A tryptophan on a loop stood out in a site built mostly from strands, where tyrosines and a phenylalanine supplied more aromatic surface. The site belongs to a cyanophage baseplate Pam3 plug gp18 domain-containing protein from Pseudomonadota, and the binder was a 125-residue nanobody.

Target: MRAVLRGGLFVWLAMTTYYEVPLSGEAQTFTASMNGVSYTFTFRYLNCTQGGWVMDLADSSGNQIVGGIPLVTGTDLLGQYGYLGFGCRMFVSTDGDWDAVPTYDNLGTTSHLYVAID

Starting nanobody: EVQLVESGGGVVQPGGSLRLSCAASGFTFSDYAMSWVRQAPGKGPEWVSSINPNSNLILYADSVKGRFTISRDNSKNTLYLQMNSLRPEDTALYYCARDDVTEEDGRPHRHFDHSSQGTLVTVSS

Co-folded model of the target and the binder:
């Protein structure tokens, strides 16, 4: 917790802190340890009419937990899976237009994946 | 002034190990996530691993998972990368970076990165 100035008063707040996952802009995989539990995140692009970037989630043994989570903006990508106890939230935000979803060409350059920890 | 100074690079045979250190000064180290990035000769930068302030979020690129371990000692303002089972393709200039993601209106934004100059790791027989 940190003290911050609000309306001329110092108050103690539980702070949300954000961390970027530096994506390379290609189909890729990274491993995350979240509160000591390891997960594998795989990113792929669905080249179809209703397609776009999607994220798959697997456990440390490679067993898929969730597949096909679309990389959309304005919502926690893990929000429907809170029962799994990740201890964090995930967001996509795009430079210049925060609500623009990532395109084939801009993931990892102007469209970024973040992890939020409260 | 933010300063990041890395050390621990060198020449090692395949299968060997090295431990890189990154000493931080000029900022409150315990407030920031830190990353390791590498750049092989003739290639662009490649993200390797990241760790948040409390070490409860740790990220690894698939190419190094299971072989490299990132850690930090906030009491010493030092970031570490333990590299085991090194391969020739791990040959690169390795540098550390401070992540500076800020929030505006509940939305995260990348502000600026501060990085070190790098330490060369060469894996060859």

All structures and effects on binding here were computed, so they are presumably reasonable guesses rather than measurements. Numbering runs sequentially along each chain, without an antibody scheme.

At the start, the nanobody's CDR2 and the strand after it made backbone hydrogen bonds to target Thr31, Ser33 and Asn35. Its CDR3 lay across target Tyr18, Glu20, Tyr114 and that tryptophan, Trp98. Each round edited the parent, meaning the best nanobody so far.

## Round 1: Pro108Phe

Pro108, in CDR3, rested against target Tyr18 and Tyr114. With phenylalanine in its place, the complex was predicted to be far more stable, and this became the parent.

The ring kept both tyrosines and reached target Phe91 and Ser93. Binder Glu103 gained a hydrogen bond to target Tyr18, while binder Glu104 left target Trp98 and binder Arg107 lost its salt bridge to target Asp99. Fuller coverage of the aromatic patch probably outweighed those losses.

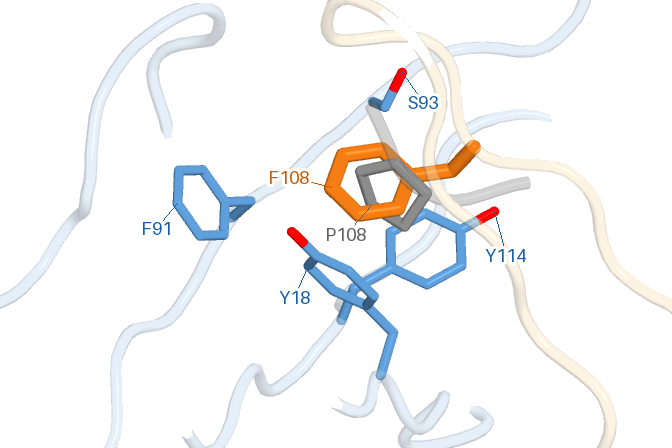
Pro108Phe, with the old side chain gray, the new one orange, and target Tyr18, Phe91, Ser93 and Tyr114 blue. Here and below, any dashes link polar atoms that lie close in one sampled model; the description keeps to bonds found in a majority of the models.

## Round 2: Val101Ile

Val101, early in CDR3, touched target Tyr18, Tyr19 and Tyr114. Isoleucine here gave a looser predicted binder. It kept those neighbors and added target Glu20, so the extra carbon may have crowded a space that valine already filled.

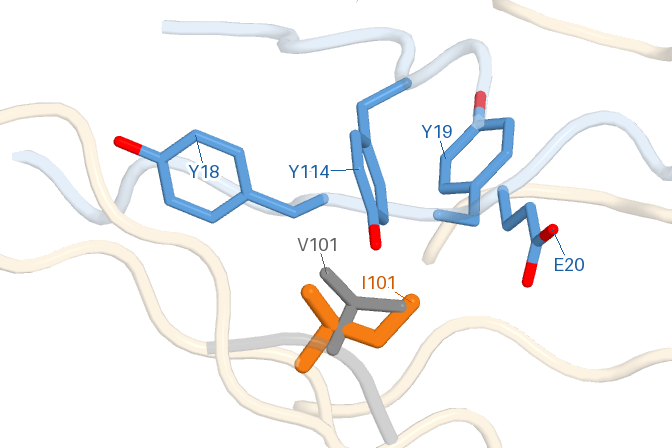
Val101Ile among target Tyr18, Tyr19, Glu20 and Tyr114.

## Round 3: Leu59Trp

Leu59, on the strand leaving CDR2, lay against target Phe30 and Ala32. Following the edit to tryptophan, modelled binding was reduced. The indole also reached target Tyr19, Val21 and Val115, but touching more surface need not mean fitting it, and the ring was perhaps too bulky.

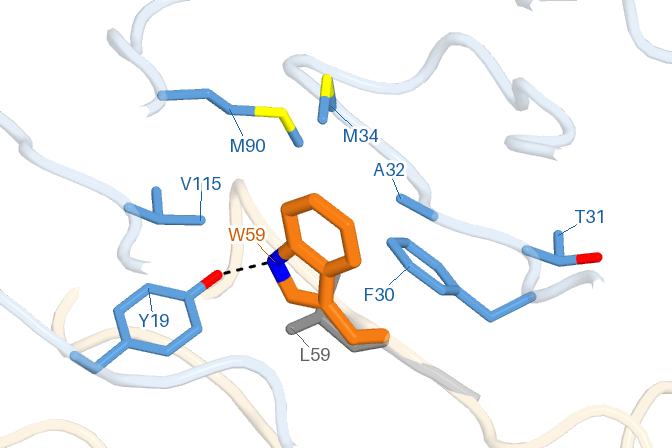
Leu59Trp with nearby target residues, including Tyr19, Phe30, Ala32 and Val115.

## Round 4: Val101Tyr

Tyrosine replaced the valine nestled among target Tyr18, Tyr19 and Tyr114. This nanobody was expected to grip less firmly than the parent.

The pose shifted and the new ring missed target Tyr114. Binder Glu103 also came away from target Tyr18, and binder Phe108 from target Phe91. As with isoleucine, limited room seemed the likely cause.

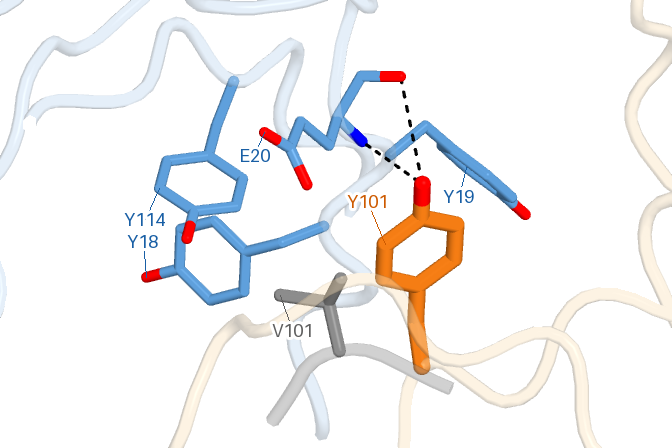
Val101Tyr beside target Tyr18, Tyr19, Glu20 and Tyr114.

## Round 5: Arg107Glu

Arg107, in CDR3, leaned on target Trp98, and this edit reversed its charge. The predicted change in binding was an increase, making Pro108Phe + Arg107Glu the parent.

Glutamate found no lasting partner on the target. Binder Glu103 lost its hydrogen bond to target Tyr18 and binder Phe108 left target Phe91, though binder Leu57 regained target Tyr19. These contacts did not readily explain the gain.

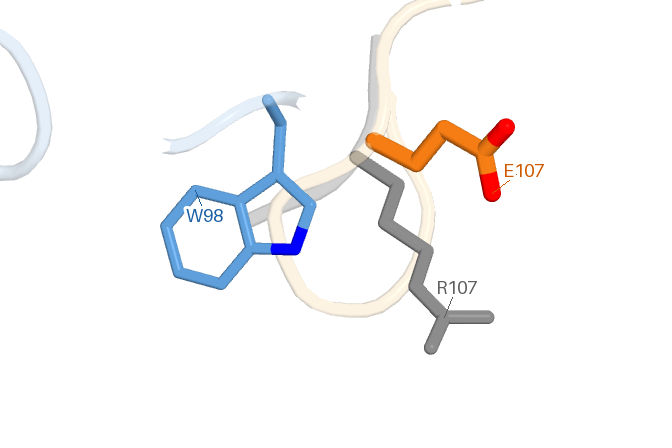
Arg107Glu next to target Trp98.

## Round 6: Phe108Pro

Binder Phe108, now against target Tyr18, Ser93 and Tyr114, was returned to proline. With that reversion, the computed complex was far less stable.

Proline held no consistent contact with the target, and binder Val101 and Arg110 lost target Tyr19 and His112, respectively. The ring had probably helped seat the rest of CDR3.

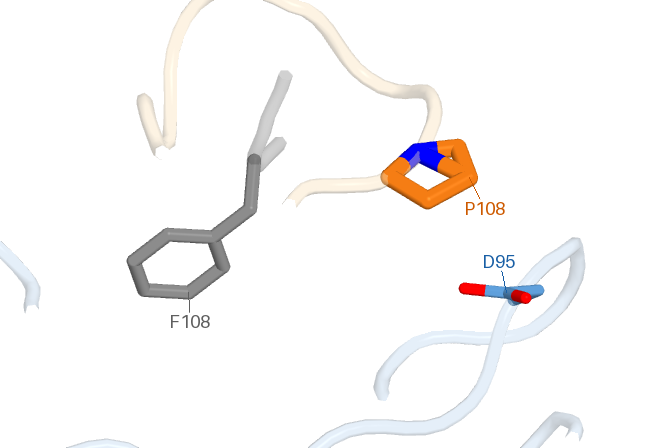
Phe108Pro near target Asp95, with the parent laid onto the new pose.

## Round 7: Leu59Asp

In this parent, Leu59 sat against target Val21, Phe30 and Ala32. Aspartate there made a far looser predicted binder. The nanobody could not be placed reliably, leaving no new contacts to interpret. Burying a carboxylate among nonpolar groups would presumably strip away its water with nothing in return.

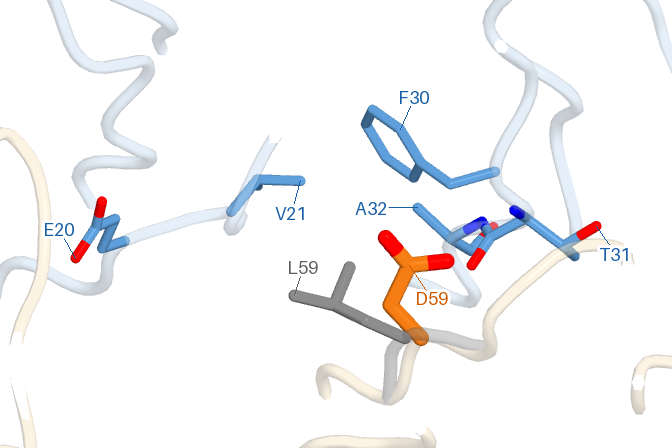
Leu59Asp laid onto the parent's pose, with target Glu20, Val21, Phe30, Thr31 and Ala32.

## Round 8: Phe108Tyr

This edit added a hydroxyl to the binder ring touching target Tyr18, Ser93 and Tyr114. Afterward, predicted binding was essentially unaltered, and the parent kept phenylalanine. Tyrosine made the same contacts, suggesting that the ring did the work and the hydroxyl was simply tolerated.

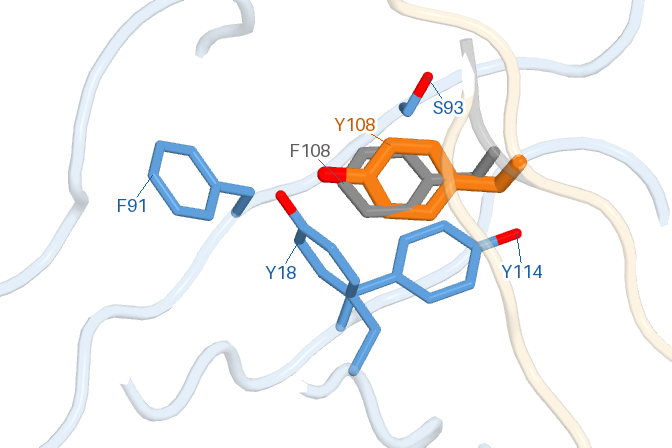
Phe108Tyr with target Tyr18, Phe91, Ser93 and Tyr114.

## Round 9: Ile58Thr

Binder Ile58 met the target through a backbone hydrogen bond with Ser33. Threonine gave a nanobody expected to hold on far less firmly than the parent.

That bond survived. Binder Arg110 lost its hydrogen bond to target His112, but other CDR3 contacts appeared, so the interface offered no clear explanation. Isoleucine may have supported the nanobody's own packing behind the paired strand.

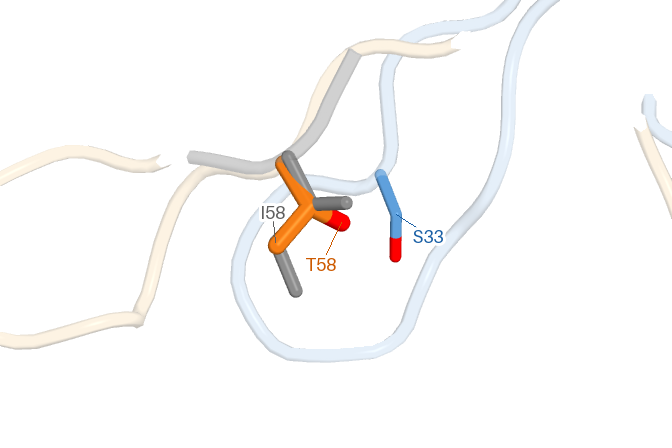
Ile58Thr opposite target Ser33.

## Round 10: Leu59Ile

The binder leucine against target Val21, Phe30 and Ala32 was exchanged for its isomer. The computed effect on binding was a decrease. Isoleucine kept target Phe30 and Ala32 but missed Val21. Branching closer to the backbone apparently suited this patch less well, despite contacts gained in CDR3.

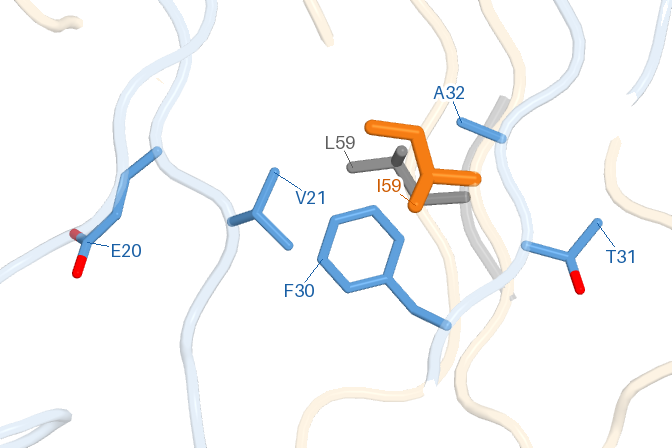
Leu59Ile with target Glu20, Val21, Phe30, Thr31 and Ala32.

## Round 11: Asn56Gly

Asn56, in CDR2, hydrogen-bonded to target Asn35 through both backbone and side chain. Once the nanobody carried glycine there, the complex was predicted to be less stable. Only the backbone bond remained. The missing side-chain bond was the likely cost, perhaps along with added loop flexibility.

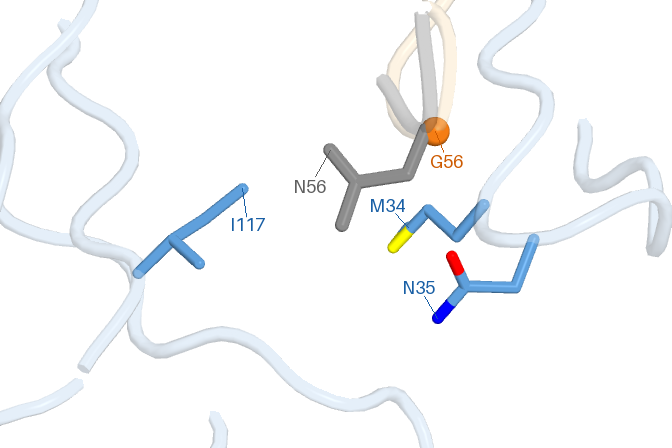
Asn56Gly near target Met34, Asn35 and Ile117.

## Round 12: Phe108Ile

Isoleucine replaced the binder ring lying on target Tyr18, Ser93 and Tyr114. The edit produced a much looser binder in the prediction.

Isoleucine touched both target tyrosines but not Ser93. Binder Val101 lost target Tyr19 and Tyr114, and binder Arg110 lost its hydrogen bond to target His112. Hydrophobicity alone seemed insufficient without the reach and flat face of an aromatic ring.

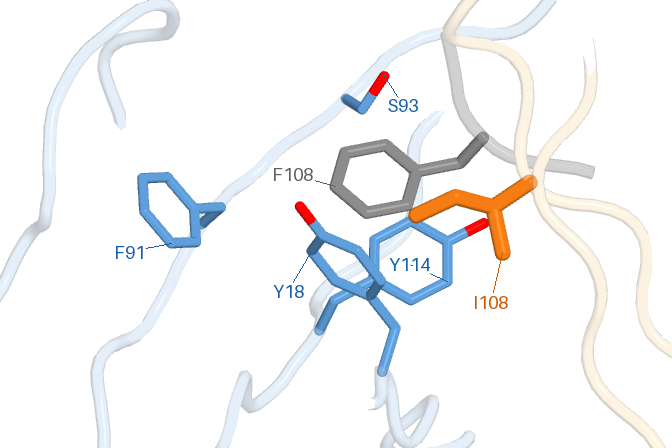
Phe108Ile among target Tyr18, Phe91, Ser93 and Tyr114.

## Round 13: Leu59Gln

This edit put a neutral amide where binder Leu59 met target Val21, Phe30 and Ala32. Following it, modelled binding fell sharply, and no trustworthy pose emerged. Taken with aspartate, this suggested that the patch disfavored polar groups even without a charge.

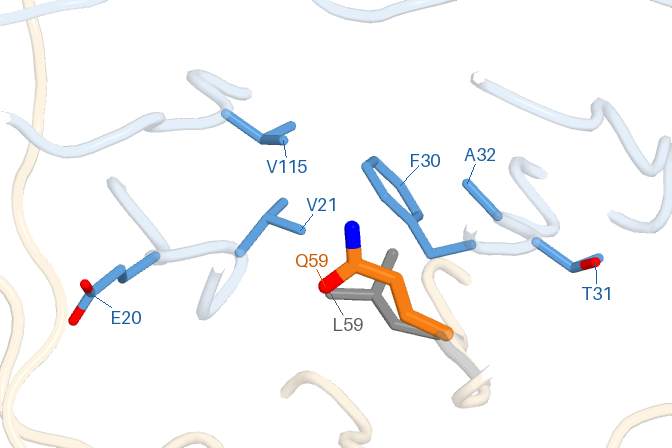
Leu59Gln laid onto the parent's pose, with target residues including Val21, Phe30, Ala32 and Val115.

## Round 14: Leu59Val

Valine shortened the binder side chain facing target Val21, Phe30 and Ala32 while keeping it nonpolar. The predicted grip was far weaker than the parent's.

Valine kept target Val21 and Phe30 but lost Ala32, and binder Leu57 slipped off target Tyr19. It probably combined isoleucine's awkward branching with too little reach.

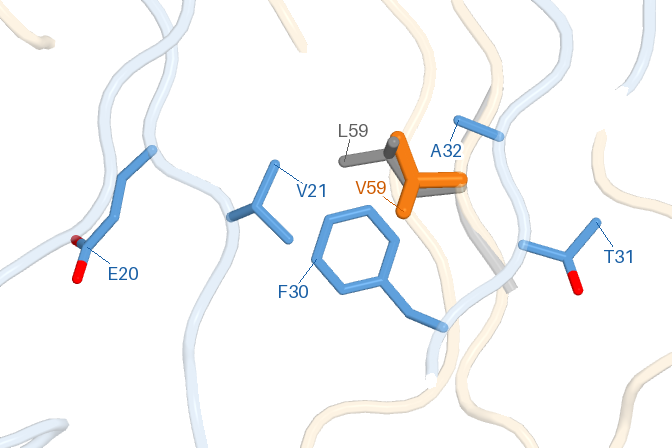
Leu59Val beside target Glu20, Val21, Phe30, Thr31 and Ala32.

## Round 15: Arg110Leu

Arg110, in CDR3, formed a salt bridge with target Glu20, hydrogen-bonded to target His112 and lay against target Tyr114. For leucine, the computed change in binding was a large decrease.

Leucine still touched target Glu20, with a backbone hydrogen bond, but the salt bridge and the other partners were gone. The pose shifted, drawing binder Val101 off target Tyr18 and Tyr19 and bringing binder Glu107 near the like charge of target Asp95. Arginine's charge and length had probably held the loop in register.

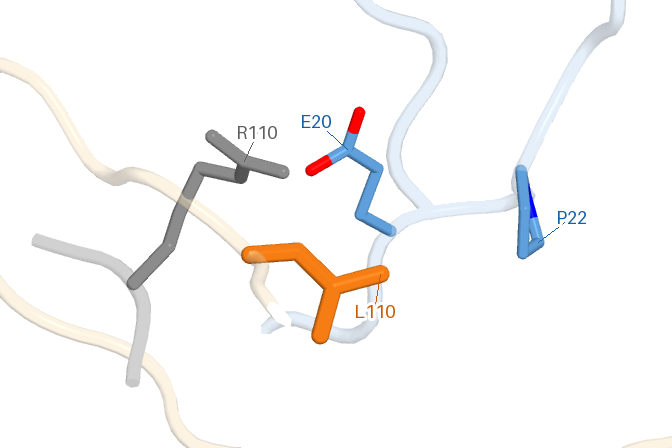
Arg110Leu near target Glu20 and Pro22, with the parent laid onto the new pose.

## The resulting nanobody

The best design was Pro108Phe + Arg107Glu, predicted to bind far better than the start, with a confidently modelled interface.

Final nanobody: EVQLVESGGGVVQPGGSLRLSCAASGFTFSDYAMSWVRQAPGKGPEWVSSINPNSNLILYADSVKGRFTISRDNSKNTLYLQMNSLRPEDTALYYCARDDVTEEDGEFHRHFDHSSQGTLVTVSS

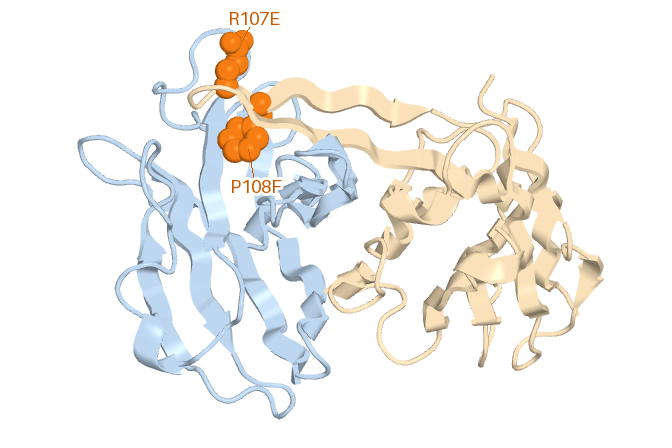
The final complex, with the target pale blue, the nanobody pale orange, and the side chains from Pro108Phe + Arg107Glu as orange spheres.

## What this target wants

In the binder's CDR3, the predictions favored phenylalanine or tyrosine at 108, against target Tyr18, Ser93 and Tyr114. They also favored a compact valine at 101 among the target tyrosines, and arginine at 110 to engage target Glu20 and His112. Glutamate was preferred to arginine at 107, for unclear reasons.

Along the binder segment paired with the target's backbone, they favored asparagine at 56 for its side-chain bond to target Asn35, and isoleucine over threonine at 58. At 59, leucine suited target Val21, Phe30 and Ala32 better than every alternative tried.

The binder edits they disfavored were proline or isoleucine at 108, extra bulk at 101, leucine at 110, glycine at 56, and polar, beta-branched or oversized side chains at 59. Fit appeared to matter more than added contact, since the larger residues tried at 59 and 101 lowered predicted binding even when they touched more of the target.